# Changing a minibinder against a flavin reductase-like protein

The target is a flavin reductase-like domain-containing protein from the Telluria group. The surface covered by the binder includes a largely hydrophobic stretch of β-sheet, the loops beside it, and a neighboring patch of aromatic and charged side chains. The 93-residue binder meets this surface with its own strands and loops.

Target sequence: MANLPAAVNIVTTAGPAGRCGITATAVCSVSDTPPTLLFCINRNSTTLSAFEQNRQLCINVLPAECDELARHFAGMSGLSMEERFQAANWIAGGAAVPRLEHALVSLAGRVVDVAQVGTHAVIFAQIDDIAIRQQADALVYFDRTFRRVTRQAEAQPA

Starting binder sequence: GYTLETLEAAAASQQIAPDPLRDYEPSVEFYEEDGEVRARIRVTFPDGSEQTRDERVRVVETPRGFRFFWVEAEFRDPETGEPFYVPIAVAAQ

The two are predicted to dock like this:
Amino acid sequence: MANLPAAVNIVTTAGPAGRCGITATAVCSVSDTPPTLLFCINRNSTTLSAFEQNRQLCINVLPAECDELARHFAGMSGLSMEERFQAANWIAGGAAVPRLEHALVSLAGRVVDVAQVGTHAVIFAQIDDIAIRQQADALVYFDRTFRRVTRQAEAQPA
Amino acid sequence: GYTLETLEAAAASQQIAPDPLRDYEPSVEFYEEDGEVRARIRVTFPDGSEQTRDERVRVVETPRGFRFFWVEAEFRDPETGEPFYVPIAVAAQ
């Protein structure tokens, strides 16, 4: 039986359906070859069709200071989508999809499959580009609260 | 075919889709009953109360041929009485 702290992410998209994003706390590795992840979106979320239509995304792993931003993109603040994006700095160059300027990790990629099951859709994304920010604390959600996890310079298994 | 052992190994990291900032602590245990793999999902709330659901584990295949295990259970928010759903997705292979 396992219950582990989950990194907090904002998954963003842009394209024909416009720009949007959603907070997600669970992203699961599917394959290394090619790098592929899955995450889940509630079927009632207004962002689901945007991911399906735009087919591009970025998974922005949040640093510890972004707890309020995470609440915005979880729909807990009453903000419009535009107001949510205005609450942070997003990189507008290079890629069509918004990338959070100070994300711990940015995983940019493409939607390669979607499965609708029960009350959710499971989105499979193939990752094309990874950017990692050094020396930043992670934002995690555990024990019903946002927590800071200090990143340590330690040897890590491969 | 897959075994309970295979699923448990794959589920070491769990996927729980958000309604992500809810006040509950989920946990899951997989088990076998009558030749079928099942999941017991347990949710503990801030007031110390607990709800448990037993569900079948499903194998789902996507249109492009990805496979994953899926379990979903309905719980009730103890403050509001509103239903909410705890999904668990585990990548297959």

All structures and changes in binding described here come from computation, not measurement. Each mutant is built on the running best, initially the starting binder, and compared with it.

## F68Y

In the F68Y mutant, predicted recognition of the target is poorer than in the running best. F68, on the binder's fifth strand, lies against target A115, V117, V122 and F124. Tyrosine loses V117 but keeps the others. Its hydroxyl probably suits this nonpolar patch poorly, and phenylalanine stays.

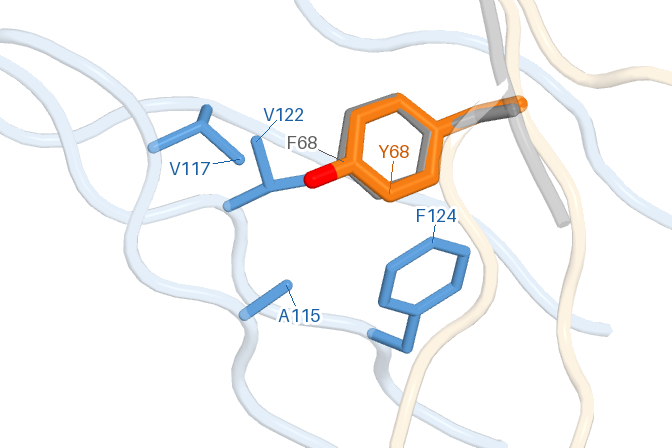
F68Y beside target A115, V117, V122 and F124, with the old side chain gray, the new one orange and target residues blue. Each close-up shows one of several predicted models, with close polar atoms joined by dashes; a bond that most other predictions lack is treated as absent in the text.

## F66E

For the binder carrying F66E, the modelled association is disfavored relative to the running best. F66, on the same strand, spans target V30, T36, V112, D113 and F124, whereas glutamate retains only F124. Lost ring packing and a negative charge near target D113 are plausible causes. Binder E25 gains a hydrogen bond to the backbone of target D143, but the change is set aside.

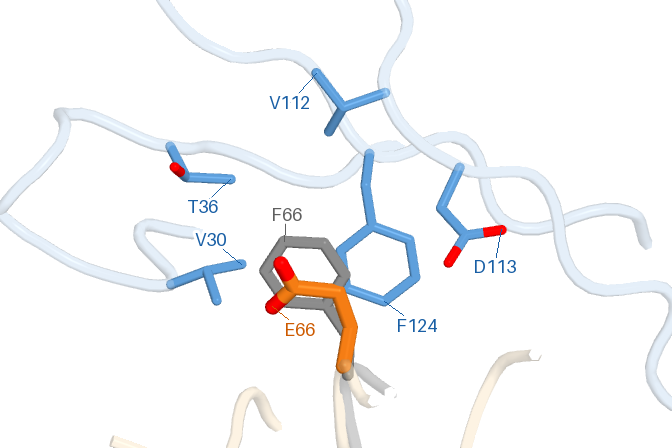
F66E with target V30, T36, V112, D113 and F124.

## P18E and E72P

The affinity of the P18E/E72P mutant is estimated to be lower than that of the running best. Binder loop position 18 trades a faint contact with target T25 for faint ones with N42 and H120. On the fifth strand, E72 packs against target G118 and T119 and hydrogen-bonds to the backbone and side chain of T119. Proline keeps none of this and generally fits strands badly. That may explain the loss, although neither change is tested alone. Both are dropped.

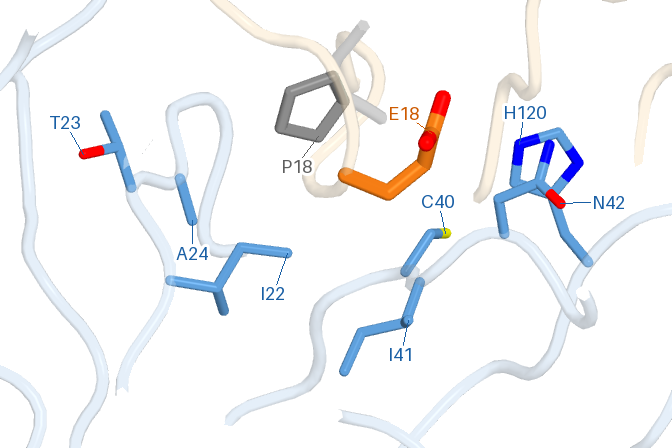
P18E near target T23, C40, N42 and H120.

## D19R

Set against the running best, D19R is predicted to bind about equally well. Aspartate in this binder loop has no lasting target contact, and arginine only grazes target T25 and Y141. Elsewhere, binder R42 gains packing on target M1 and binder E25 gains hydrogen bonds, while binder P20 leaves target T25. With no net benefit, D19 remains.

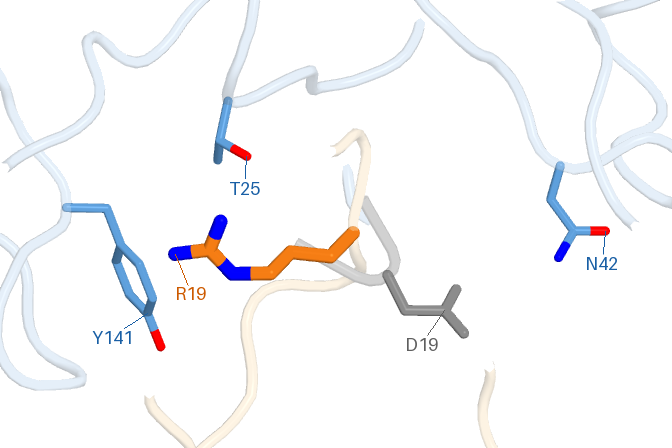
D19R with target T25, N42 and Y141.

## F68E

F68E marks a large regression from the running best in computed binding. Where phenylalanine covers target A115, V117, V122 and F124, glutamate cannot be placed with any confidence, so its contacts are unknown. Burying a charge among these side chains would cost it its water without supplying a partner, a likely reason for so steep a drop. F68 is kept.

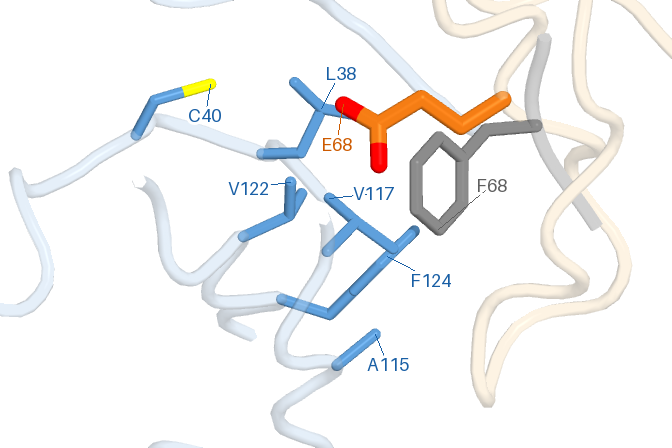
F68E laid onto the earlier design's pose, near target A115, V117, V122 and F124.

## E72D

If the binder acquires E72D, the complex is expected to be about as stable as before. The shorter aspartate gives up the packing on target G118 and T119 and the backbone hydrogen bond, but still bonds to the T119 side chain. That polar link appears sufficient. The running best keeps E72.

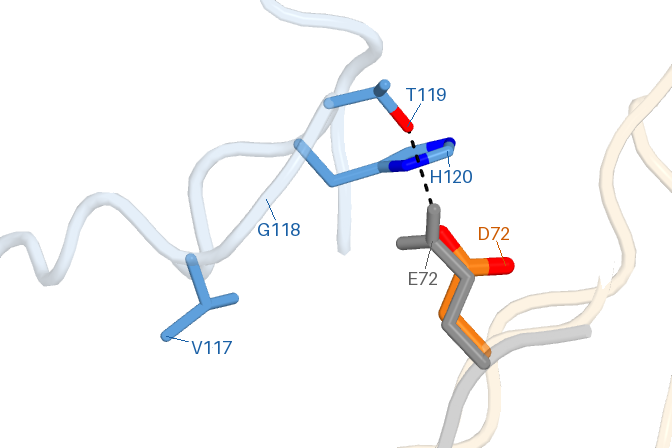
E72D beside target V117, G118, T119 and H120.

## E72F

With E72F, the target is predicted to be recognized less well than by the running best. The ring rests on target H120 but cannot replace the hydrogen bonds to T119, and binder Y85 also loses its packing on T119. Taken with the aspartate and proline mutants, this suggests that position 72 needs a hydrogen-bonding side chain. The change is discarded.

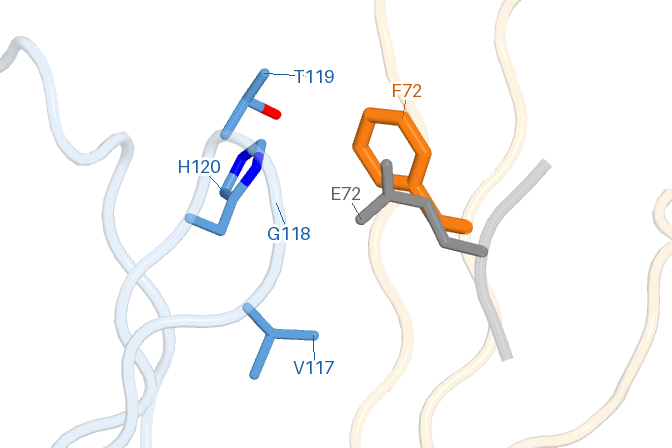
E72F beside target V117, G118, T119 and H120.

## T44I and P63K

For the binder carrying T44I and P63K, the computed association is favored over the running best. T44, on the second strand, only brushes target R144, and isoleucine makes no steady contact. In a binder loop, P63 lightly touches target D113 and V114, and lysine only D113. Binder T62 also loses its packing on target A115.

These contacts do not explain the gain. Isoleucine generally suits strands, and lysine could be attracted to target D113, but neither change can be credited separately. Both enter the running best.

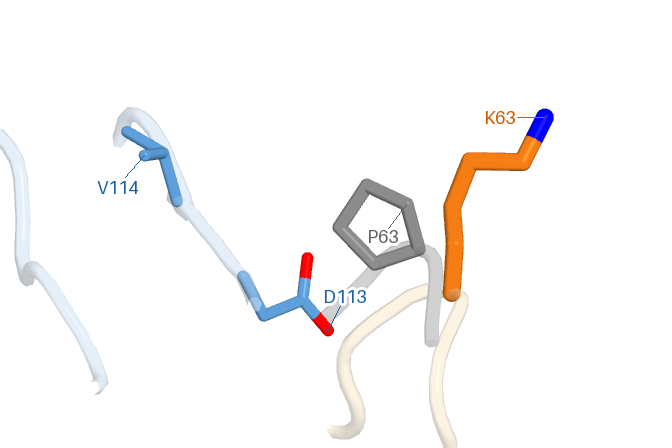
P63K beside target D113 and V114.

## F66Y

The F66Y mutant's affinity is estimated to be close to that of the running best. Tyrosine loses target V30 but preserves the packing on T36, V112, D113 and F124. This site has more polar neighbors than that of binder F68, which may be why a hydroxyl is tolerated. F66 stays.

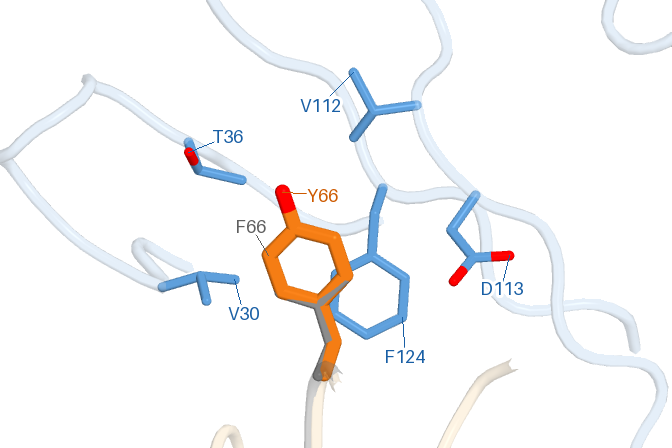
F66Y with target V30, T36, V112, D113 and F124.

## E25D

Compared with the running best, E25D comes out ahead in predicted binding. In the running best, this first-strand glutamate hydrogen-bonds to the backbone of target D143 and R144. Aspartate instead packs against R144 and forms a salt bridge with it, although it too lies near the like charge of D143. The shorter side chain may place its carboxylate better.

Other gains may contribute: binder Q14 bonds to the backbone of target S29, binder I16 meets target C28, and binder L21 reaches target T23. E25D is carried forward.

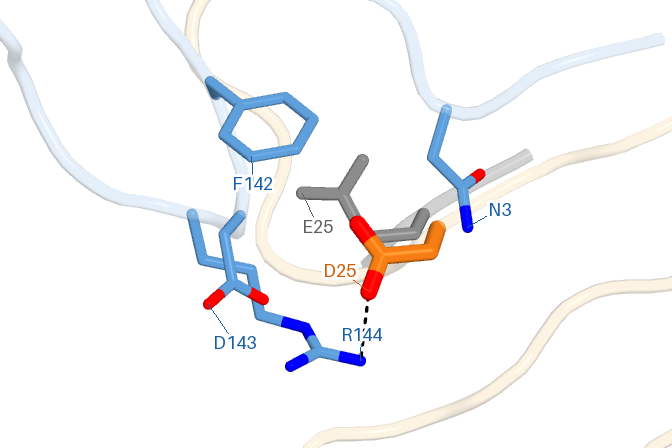
E25D with target N3, F142, D143 and R144.

## L21Y and R22Q

Together, L21Y and R22Q leave modelled binding essentially level with the running best. Binder loop residue L21 contacts target T23, A74, M76, Y141 and F146, and its backbone bonds to Y141. Tyrosine retains only M76. Glutamine at binder position 22 preserves the arginine's hydrogen bond to target Y141, which uses the binder's backbone. Binder Q14 and I16 also leave target C28, while binder T62 regains target A115. The even outcome is hard to explain from these contacts, and neither change is adopted.

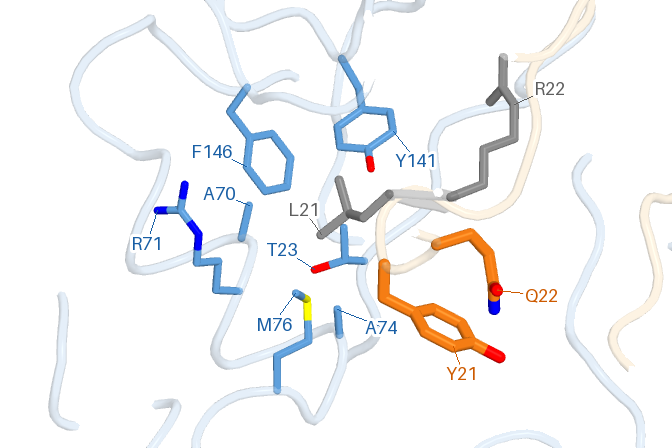
L21Y and R22Q near target T23, A74, M76, Y141 and F146.

## P20I

If the binder acquires P20I, the complex is expected to be less stable. Proline packs against target T23, whereas isoleucine just reaches target A74, and binder L21 loses its backbone hydrogen bond to target Y141. Proline's constrained backbone may hold this loop in a useful shape, and it is retained.

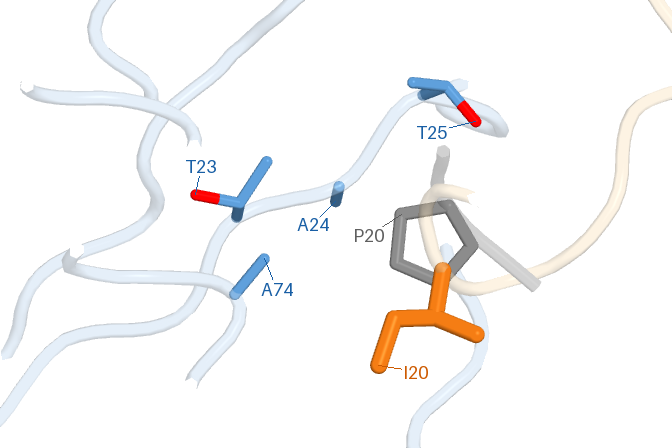
P20I with target T23, A24, T25 and A74.

## F45Y and F68W

In the F45Y/F68W mutant, predicted recognition is poorer than in the running best. Either ring at position 45, on the binder's second strand, makes only marginal contact with target R144. Tryptophan at 68 keeps target A115, V122 and F124 but, like tyrosine, loses V117. Binder W70 gains target C40, while binder Q14 and S27 lose contacts. An oversized ring at 68 is a reasonable suspect, though the paired changes prevent a firm assignment. Neither is kept.

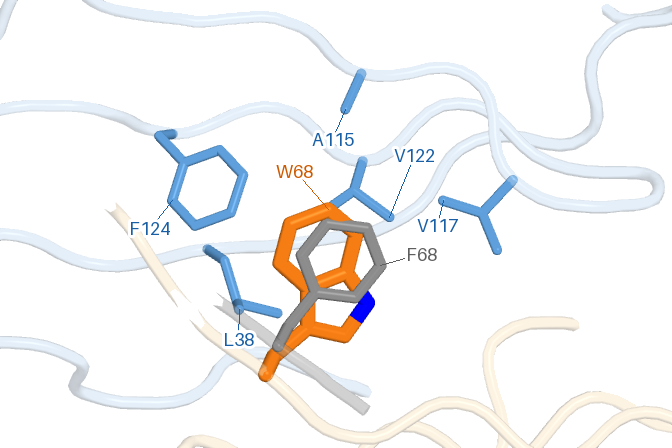
F68W among target L38, A115, V117, V122 and F124.

## Y24Q

With Y24Q, the modelled association is disfavored relative to the running best. Tyrosine in this binder loop scarcely meets target R144, and glutamine has no stable contact. The effect may be indirect: binder I16, P18 and P20 lose their packing on target C28, C40 and T23, respectively, although binder A17 and V60 gain contacts. Y24 may support the loop's shape, and it stays.

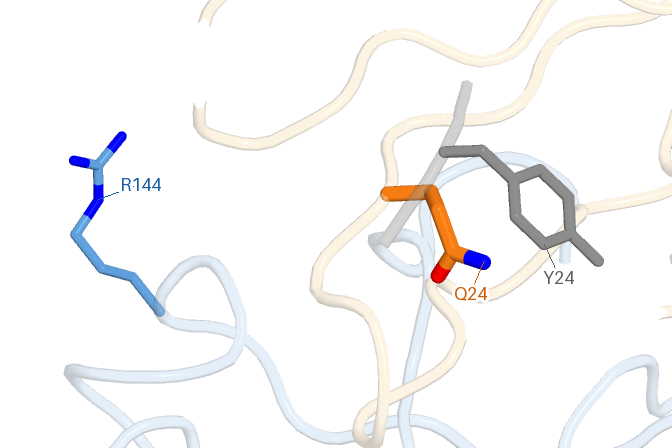
Y24Q near target R144.

## F66G

The F66G mutant's affinity is estimated to fall below that of the running best. Removing the ring leaves only a faint contact with target D113, uncovering V30, T36, V112 and F124. Glycine adds no charge yet also fares worse, so lost packing may explain much of the glutamate result too. The change is rejected.

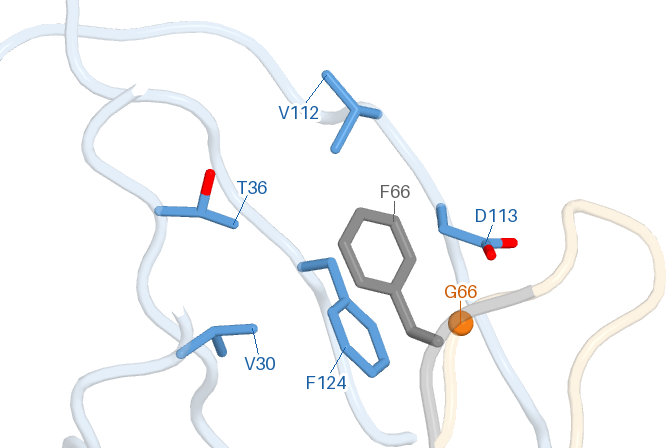
F66G with target V30, T36, V112, D113 and F124.

## A92L

A92L outperforms the running best in computed binding. Alanine, in the loop at the binder's C-terminus, has no steady target contact, and leucine only skims target V30. Elsewhere, binder V28 gains packing and a backbone-to-backbone hydrogen bond with target M1, while binder Q14, I16 and L21 each give up an interaction. The benefit may come from this rearrangement more than from leucine's own contact. A92L joins the running best.

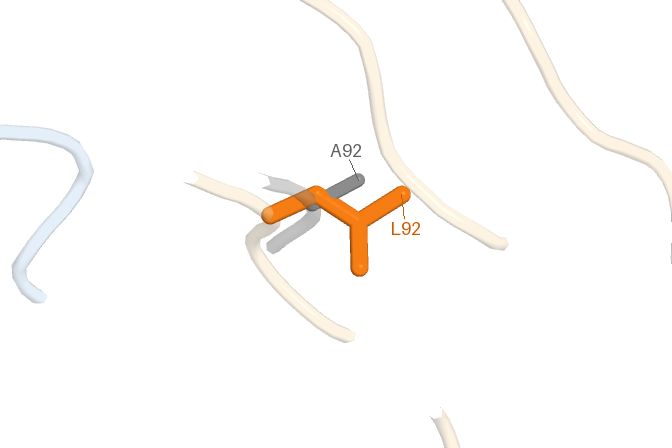
A92L, with no target residue close enough to be drawn.

## L92F

L92F represents a step back from the running best in predicted binding. Phenylalanine, like leucine, merely skims target V30. Binder I44, V60 and A91 gain contacts, but the backbone hydrogen bond between binder V28 and target M1 disappears. That bond accompanies leucine but neither alanine nor phenylalanine, so it may underlie the preference. L92 remains.

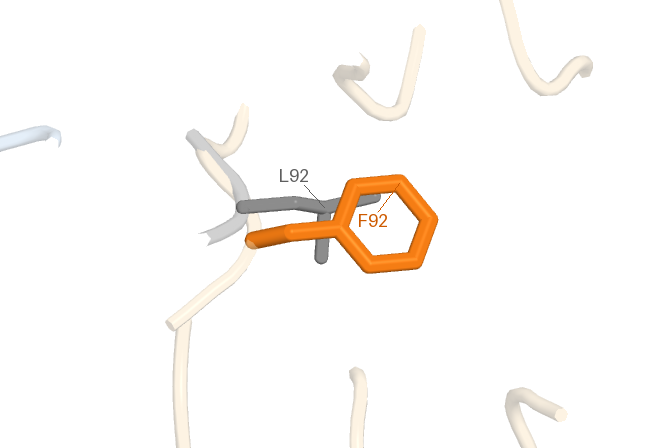
L92F, with no target residue close enough to be drawn.

## The resulting binder

The best design overall carries E25D, T44I, P63K and A92L. It is predicted to bind far better than the starting binder, with a confidently modelled interface.

Final binder sequence: GYTLETLEAAAASQQIAPDPLRDYDPSVEFYEEDGEVRARIRVIFPDGSEQTRDERVRVVETKRGFRFFWVEAEFRDPETGEPFYVPIAVALQ

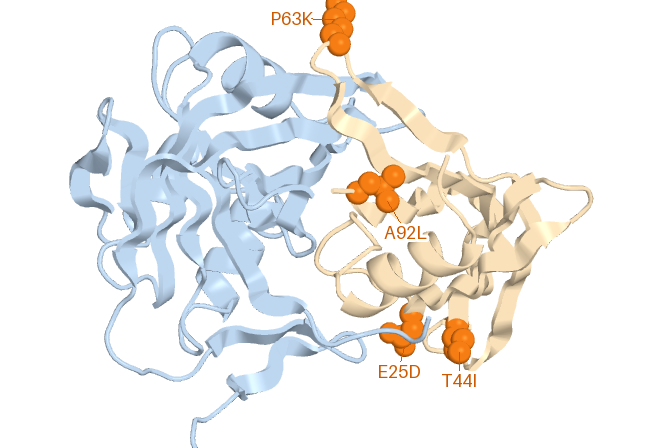
The final complex, with the target pale blue, the binder pale orange and side chains that differ from the start shown as orange spheres.

## What this target wants from a binder

The predictions favor aromatic side chains on the binder's fifth strand, laid over the target's hydrophobic sheet. Position 68 does best with phenylalanine against target A115, V117, V122 and F124, while position 66 accepts phenylalanine or tyrosine. Binder W70 extends this cover toward target H120, though it is never varied. At the edges, the predictions favor glutamate or aspartate at binder 72, bonding to target T119, and aspartate at binder 25, pairing with target R144.

In the binder's loops, P20, Y24 and L92 are preferred over the alternatives tried, possibly for their influence on neighboring contacts. The I44/K63 pair is favored only as a pair, since neither is tested alone. The predictions argue against a charge at 68 above all, and also against a larger ring there, loss of the ring at 66, or a side chain at 72 that cannot hydrogen-bond.